The target is ferredoxin from Bacteria candidate phyla.

Target sequence: MAEDNKQEVRKADSKFSKVEIDQSLCIGAASCVAVAPDMFELNAENKAYVKNQNGADDDTVMLAAKSCPVLAIKVYGRDGKQMFPE

Starting minibinder sequence: PSSRYRLEGPENAREVFEEVREDFRDLAERHGESMLSAYEVLSEKGEEDPEKAAEVMMRAIEKLEARQ

All structures and binding outcomes described here are computed predictions rather than measurements.

## Mutant A60T

The first mutation, A60T, replaces an alanine in binder helix 3 that only grazes target I27, A29 and P69. Computed binding goes up, and the mutant becomes the baseline. T60 rests against target P69, suggesting that the slightly larger side chain fills a gap left by alanine.

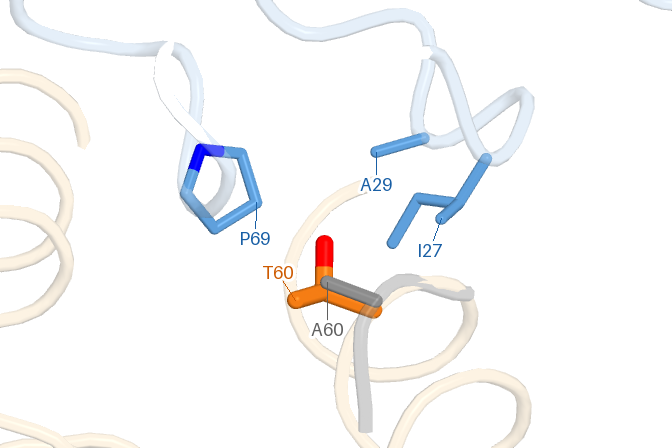
A60T beside target I27, A29 and P69, with the old side chain in gray, the new one in orange and target residues in blue. Here and below, any dashes link polar atoms that lie close in one sampled model; a bond that most other predictions lack is treated as absent in the text.

## Mutant K52I

K52I puts a branched hydrocarbon in place of a helix 3 lysine that lies against target A34. Computed binding falls sharply, and no reliable bound arrangement emerges. Isoleucine may lack the flexibility or charge suited to this site on an acidic target.

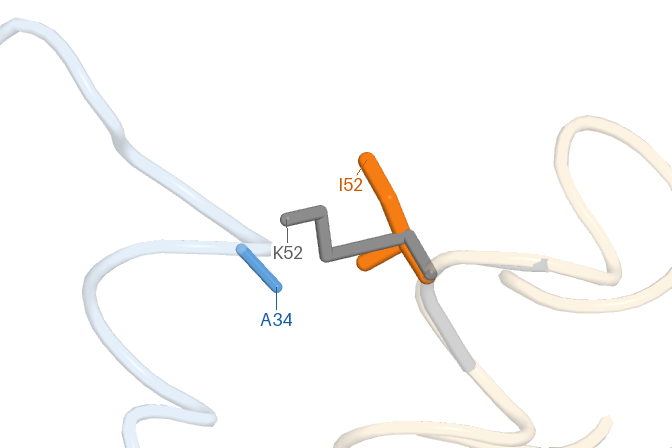
K52I overlaid on the baseline pose, next to target A34.

## Mutant K52H

K52H exchanges the same lysine, with its contact to target A34, for a polar ring. Again computed binding goes far down, so lysine stays. The complex is too uncertain to reveal a cause, although polarity alone is apparently not enough.

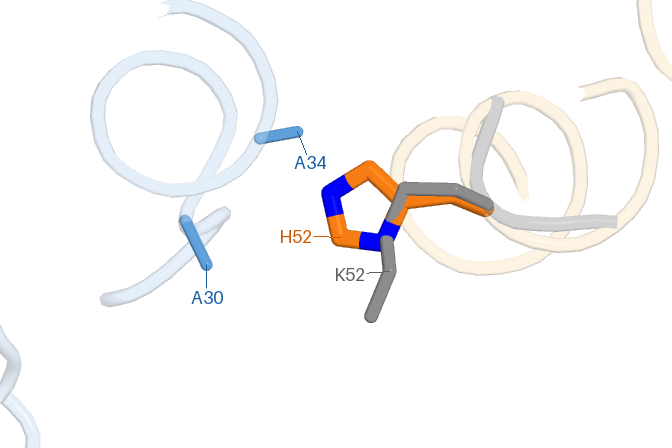
K52H overlaid on the baseline pose, with target A30 and A34.

## Mutant M35R

In binder helix 2, M35R changes a methionine that brushes target P69. Computed binding is essentially unchanged, and the mutation is not kept. R35 lies against P69 and hydrogen-bonds to its backbone, but the cost of ordering and desolvating a long, charged side chain may cancel that gain.

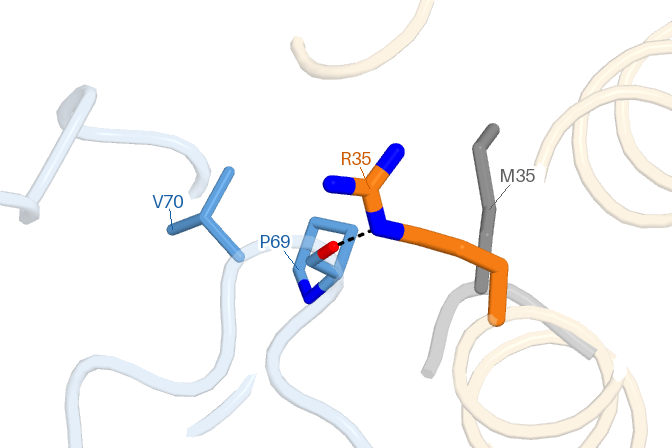
M35R with target P69 and V70.

## Mutant V56A

V56A trims a helix 3 valine that contacts target A30 and S31. Computed binding rises, and V56A joins A60T in the baseline. A56 touches only S31, and binder K52 loses its contact with target A34, so that contact seems dispensable. The lost contacts do not explain the gain, but a smaller side chain may let the helix settle more comfortably.

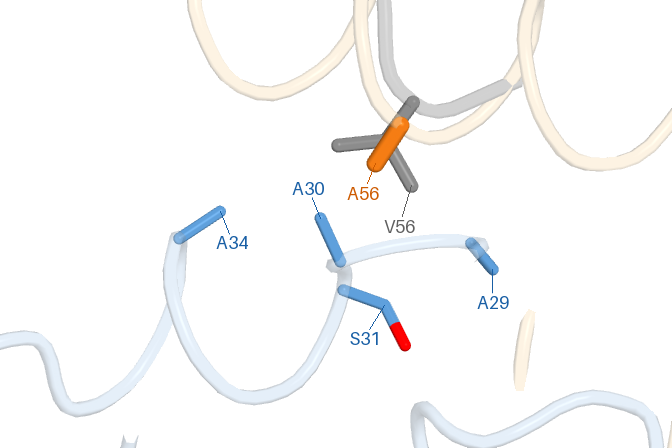
V56A among target A29, A30, S31 and A34.

## Mutant A38L

A38L enlarges a helix 2 alanine that nestles against target S67 and P69 and shares a backbone-to-backbone hydrogen bond with target K66. The result is a large drop in computed binding, and alanine is retained. The binder can no longer be placed reliably, probably because backbones this close leave no room for leucine.

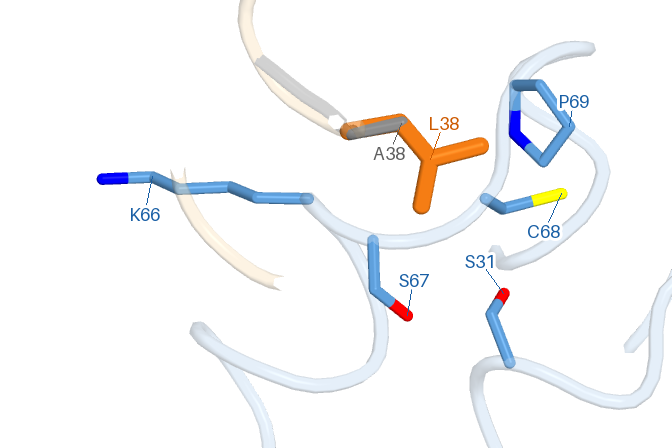
A38L overlaid on the baseline pose, amid target S31, K66, S67, C68 and P69.

## Mutant E62D

E62D shortens a helix 3 glutamate that has no persistent contact with the target. Computed binding holds level, and the baseline stands. D62 also stays clear of the interface, which probably explains why this charge-preserving swap matters so little.

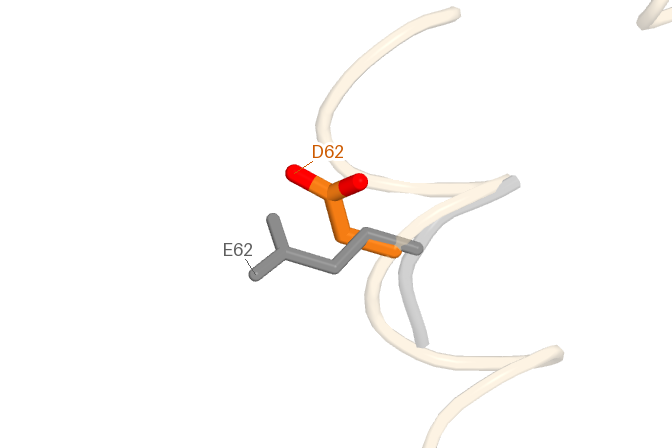
E62D, with no target residue near enough to be drawn.

## Mutant A56Y

A56Y introduces an aromatic ring where the binder's alanine meets target S31. Computed binding goes down steeply, so A56 remains. No dependable complex is predicted, consistent with a space that suits alanine better than valine and is too tight for tyrosine.

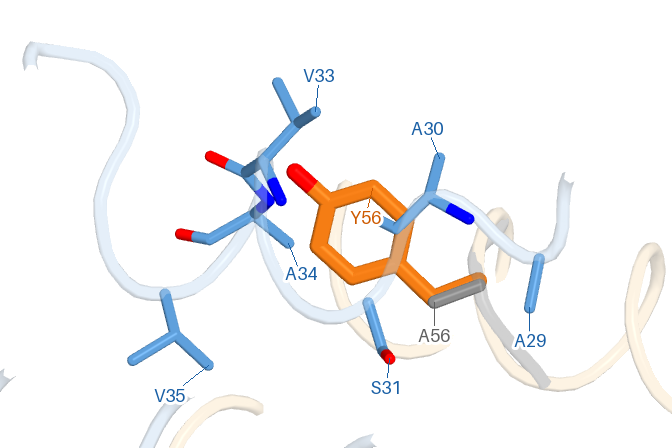
A56Y overlaid on the baseline pose, near target A29, A30, S31, V33, A34 and V35.

## Mutant L42F

L42F alters the binder's helix 2 leucine, which also leans on target S31. Computed binding drops far below the baseline, and the mutation is discarded. The docking is uncertain, but a rigid, wider ring may not fit where leucine does, despite being similarly hydrophobic.

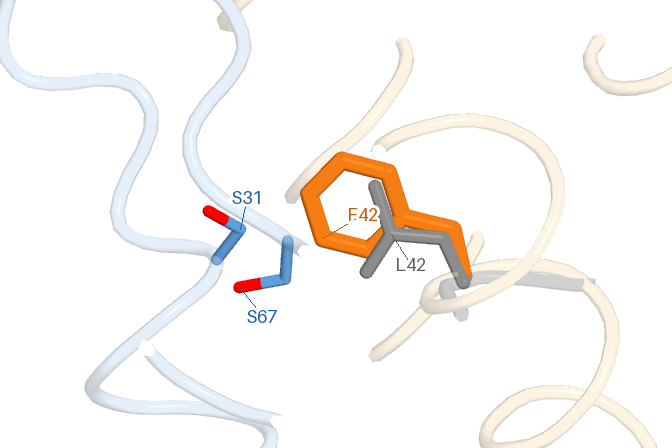
L42F overlaid on the baseline pose, with target S31 and S67.

## Mutant R59P

R59P replaces a helix 3 arginine that, in the baseline, hydrogen-bonds to the backbone of target G28 and lies along target A29. A large fall in computed binding follows, and arginine stays. The mutant finds no well-defined position. Proline cannot donate that hydrogen bond and tends to distort helices, so either effect could be responsible.

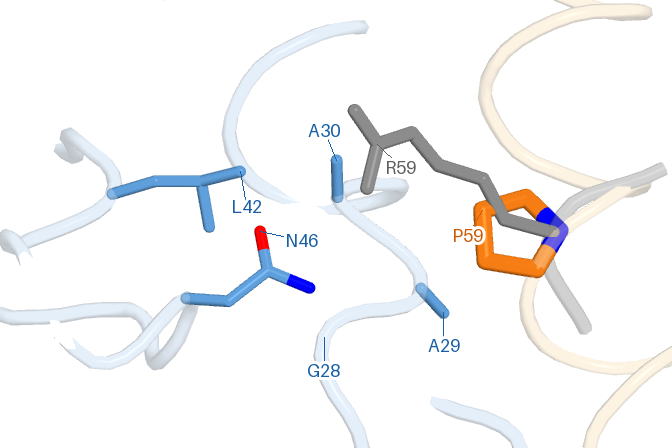
R59P overlaid on the baseline pose, with target G28, A29, A30, L42 and N46.

## Mutant S34W

S34W places tryptophan at a helix 2 serine that touches target L71 and hydrogen-bonds to the backbone of target P69. Computed binding goes far down, leaving the baseline as it is. W34 preserves these contacts and adds packing against P69, but binder R59 loses its bond to target G28. The bulky ring may shift the binder at the expense of helix 3.

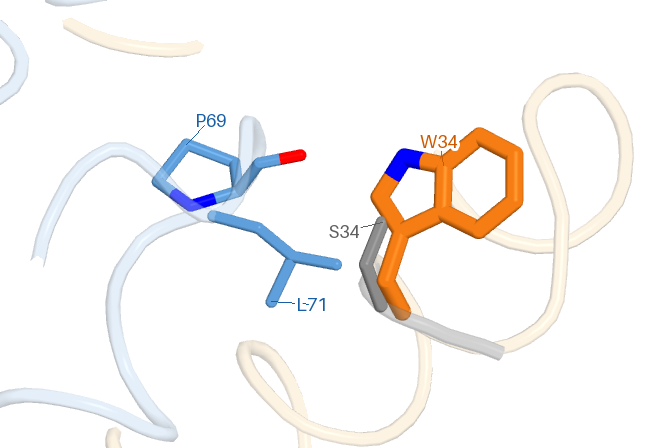
S34W beside target P69 and L71.

## Mutant A56L

With A56L, a larger aliphatic side chain replaces the binder alanine that contacts target S31. Computed binding falls heavily, and the mutation is dropped. No trustworthy arrangement results. Since valine, tyrosine and leucine all fare worse than alanine, size is the likely constraint.

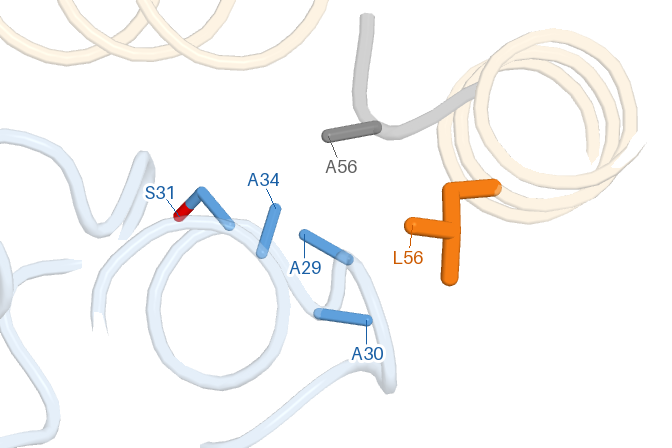
A56L among target A29, A30, S31 and A34.

## Mutant T60M

T60M substitutes methionine for the helix 3 threonine resting on target P69. This sends computed binding sharply down, so threonine is kept. The binder's placement becomes unclear, suggesting that the gap threonine fills cannot hold a long side chain.

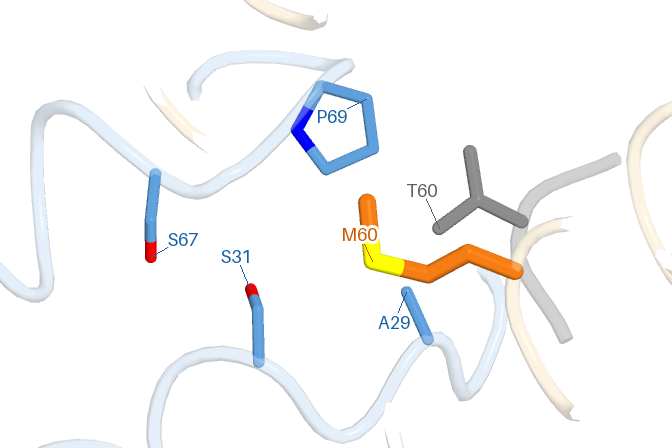
T60M with target A29, S31, S67 and P69.

## Mutant M35V

M35V puts a short, branched residue in place of the helix 2 methionine that skims target P69. Computed binding goes up, making A60T/V56A/M35V the baseline. V35 still makes only glancing contact with P69, but binder S37 gains a hydrogen bond to the backbone of target K66. The benefit may therefore be indirect, arising from how helix 2 sits.

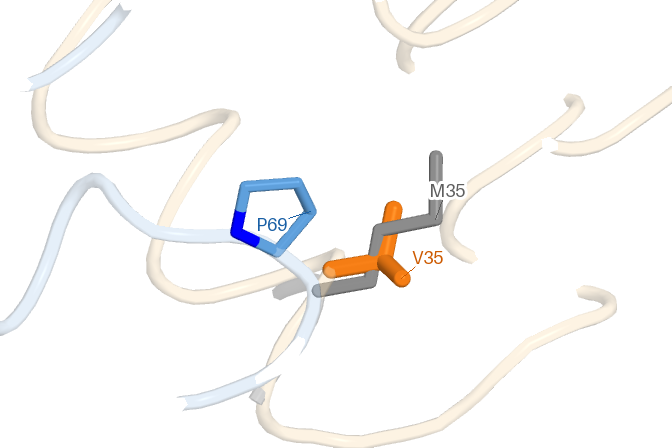
M35V next to target P69.

## Mutant S37I

S37I swaps that binder serine, hydrogen-bonded to the backbone of target K66, for isoleucine. Computed binding declines steeply, and serine remains. I37 presses against target K66 and S67, while binder V35 gains contact with target P69, and binder V41 with target S31 and V35. However, binder S34 loses its hold on target P69 and L71, and binder A38 loses its backbone bond to K66. The added packing apparently cannot make up for the lost hydrogen bonds.

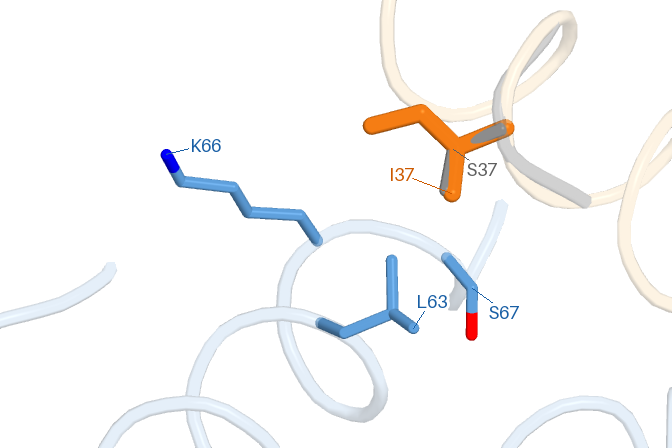
S37I with target L63, K66 and S67, the baseline binder overlaid on the mutant's pose.

## Mutant L42Q

L42Q introduces an amide at the binder leucine that contacts target S31. Computed binding goes down by a wide margin, and leucine is retained. Q42 hydrogen-bonds to the backbone of target A29 and A30, and binder V35, S37 and V41 gain packing contacts. Yet binder S37 and A38 lose their bonds to target K66, and A38 parts from target S67. Satisfying the amide may pull helix 2 out of its preferred position.

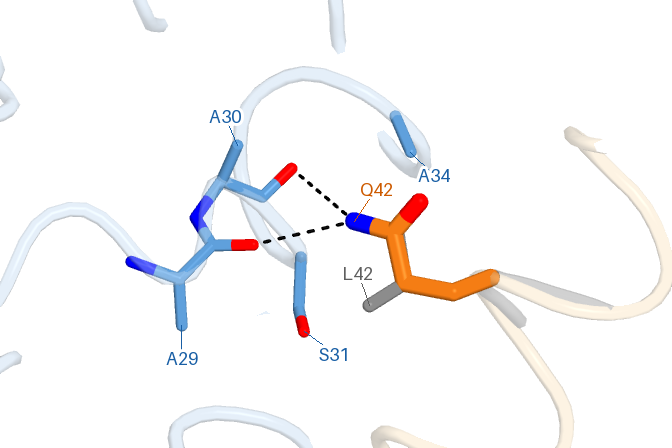
L42Q with target A29, A30, S31 and A34, the baseline binder overlaid on the mutant's pose.

## Mutant S34E

S34E brings a negative charge to the binder position where serine touches target L71 and bonds to the backbone of target P69. Computed binding hardly moves, and the mutation is not adopted. E34 gives up the hydrogen bond but lies against both P69 and L71, which appears to be an even trade. Its flexibility may let it fit where tryptophan fits poorly.

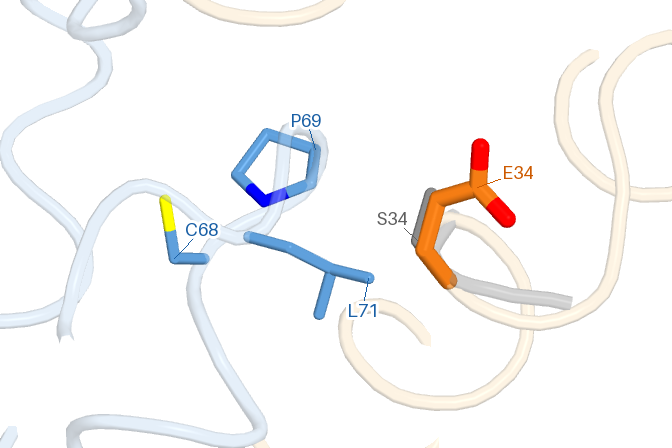
S34E beside target C68, P69 and L71.

## Mutant L42N

L42N replaces the binder leucine against target S31 with a polar residue of similar size. Computed binding drops greatly, so the baseline is unchanged. No convincing complex forms in the prediction. Taken with phenylalanine and glutamine, the result suggests that both leucine's shape and its nonpolar character matter.

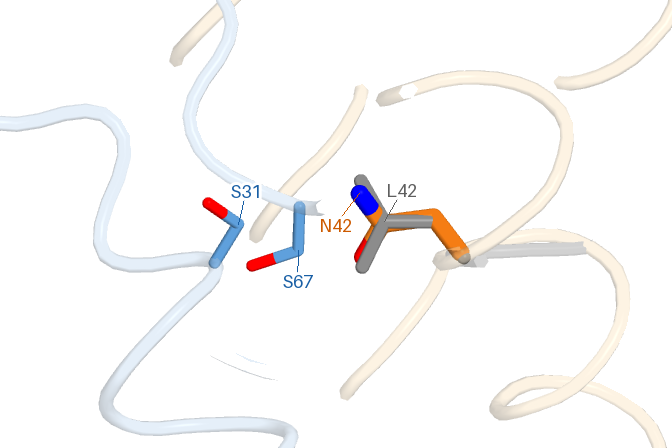
L42N overlaid on the baseline pose, with target S31 and S67.

## The resulting design

The best design is A60T/V56A/M35V. Its computed binding is far above that of the starting minibinder, and its interface is predicted with confidence.

Final sequence: PSSRYRLEGPENAREVFEEVREDFRDLAERHGESVLSAYEVLSEKGEEDPEKAAEAMMRTIEKLEARQ

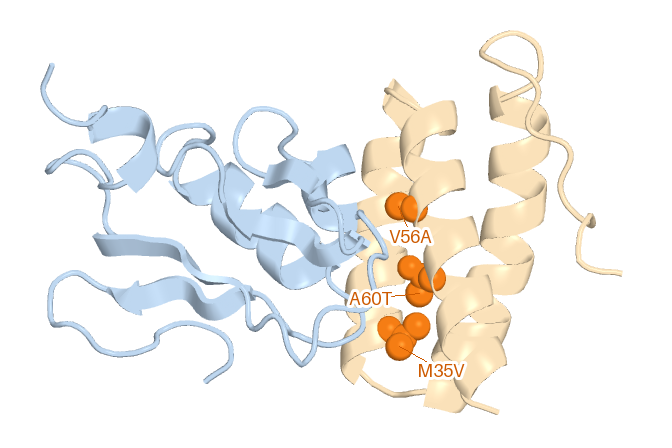
The whole final complex, with the target in pale blue, the binder in pale orange and the side chains changed by A60T/V56A/M35V as orange spheres.

Against this ferredoxin, the predictions favor two closely fitting helices that hydrogen-bond mainly to the target's backbone. On binder helix 2, S37 and a small A38 bond to target K66, V41 covers target L63, K66 and S67, and K45 bonds to target A34. Binder position 42 favors leucine against target S31, position 35 does best with valine, and position 34 accepts serine or glutamate beside target P69 and L71.

On binder helix 3, the predictions favor alanine at 56 against target S31 and threonine at 60 against target P69. Binder R59 reaches target G28, A29 and N46, while binder K63 and L64 cover target I27. Lysine is the best residue tried at binder position 52, though the contacts do not show why.

The changes to avoid in the binder are bulky side chains at 38, 56 and 60, tryptophan at 34, isoleucine at 37, aromatic or amide residues at 42, and proline at 59. Extra contacts do not by themselves raise computed binding, particularly when they come at the cost of the hydrogen bonds to target K66.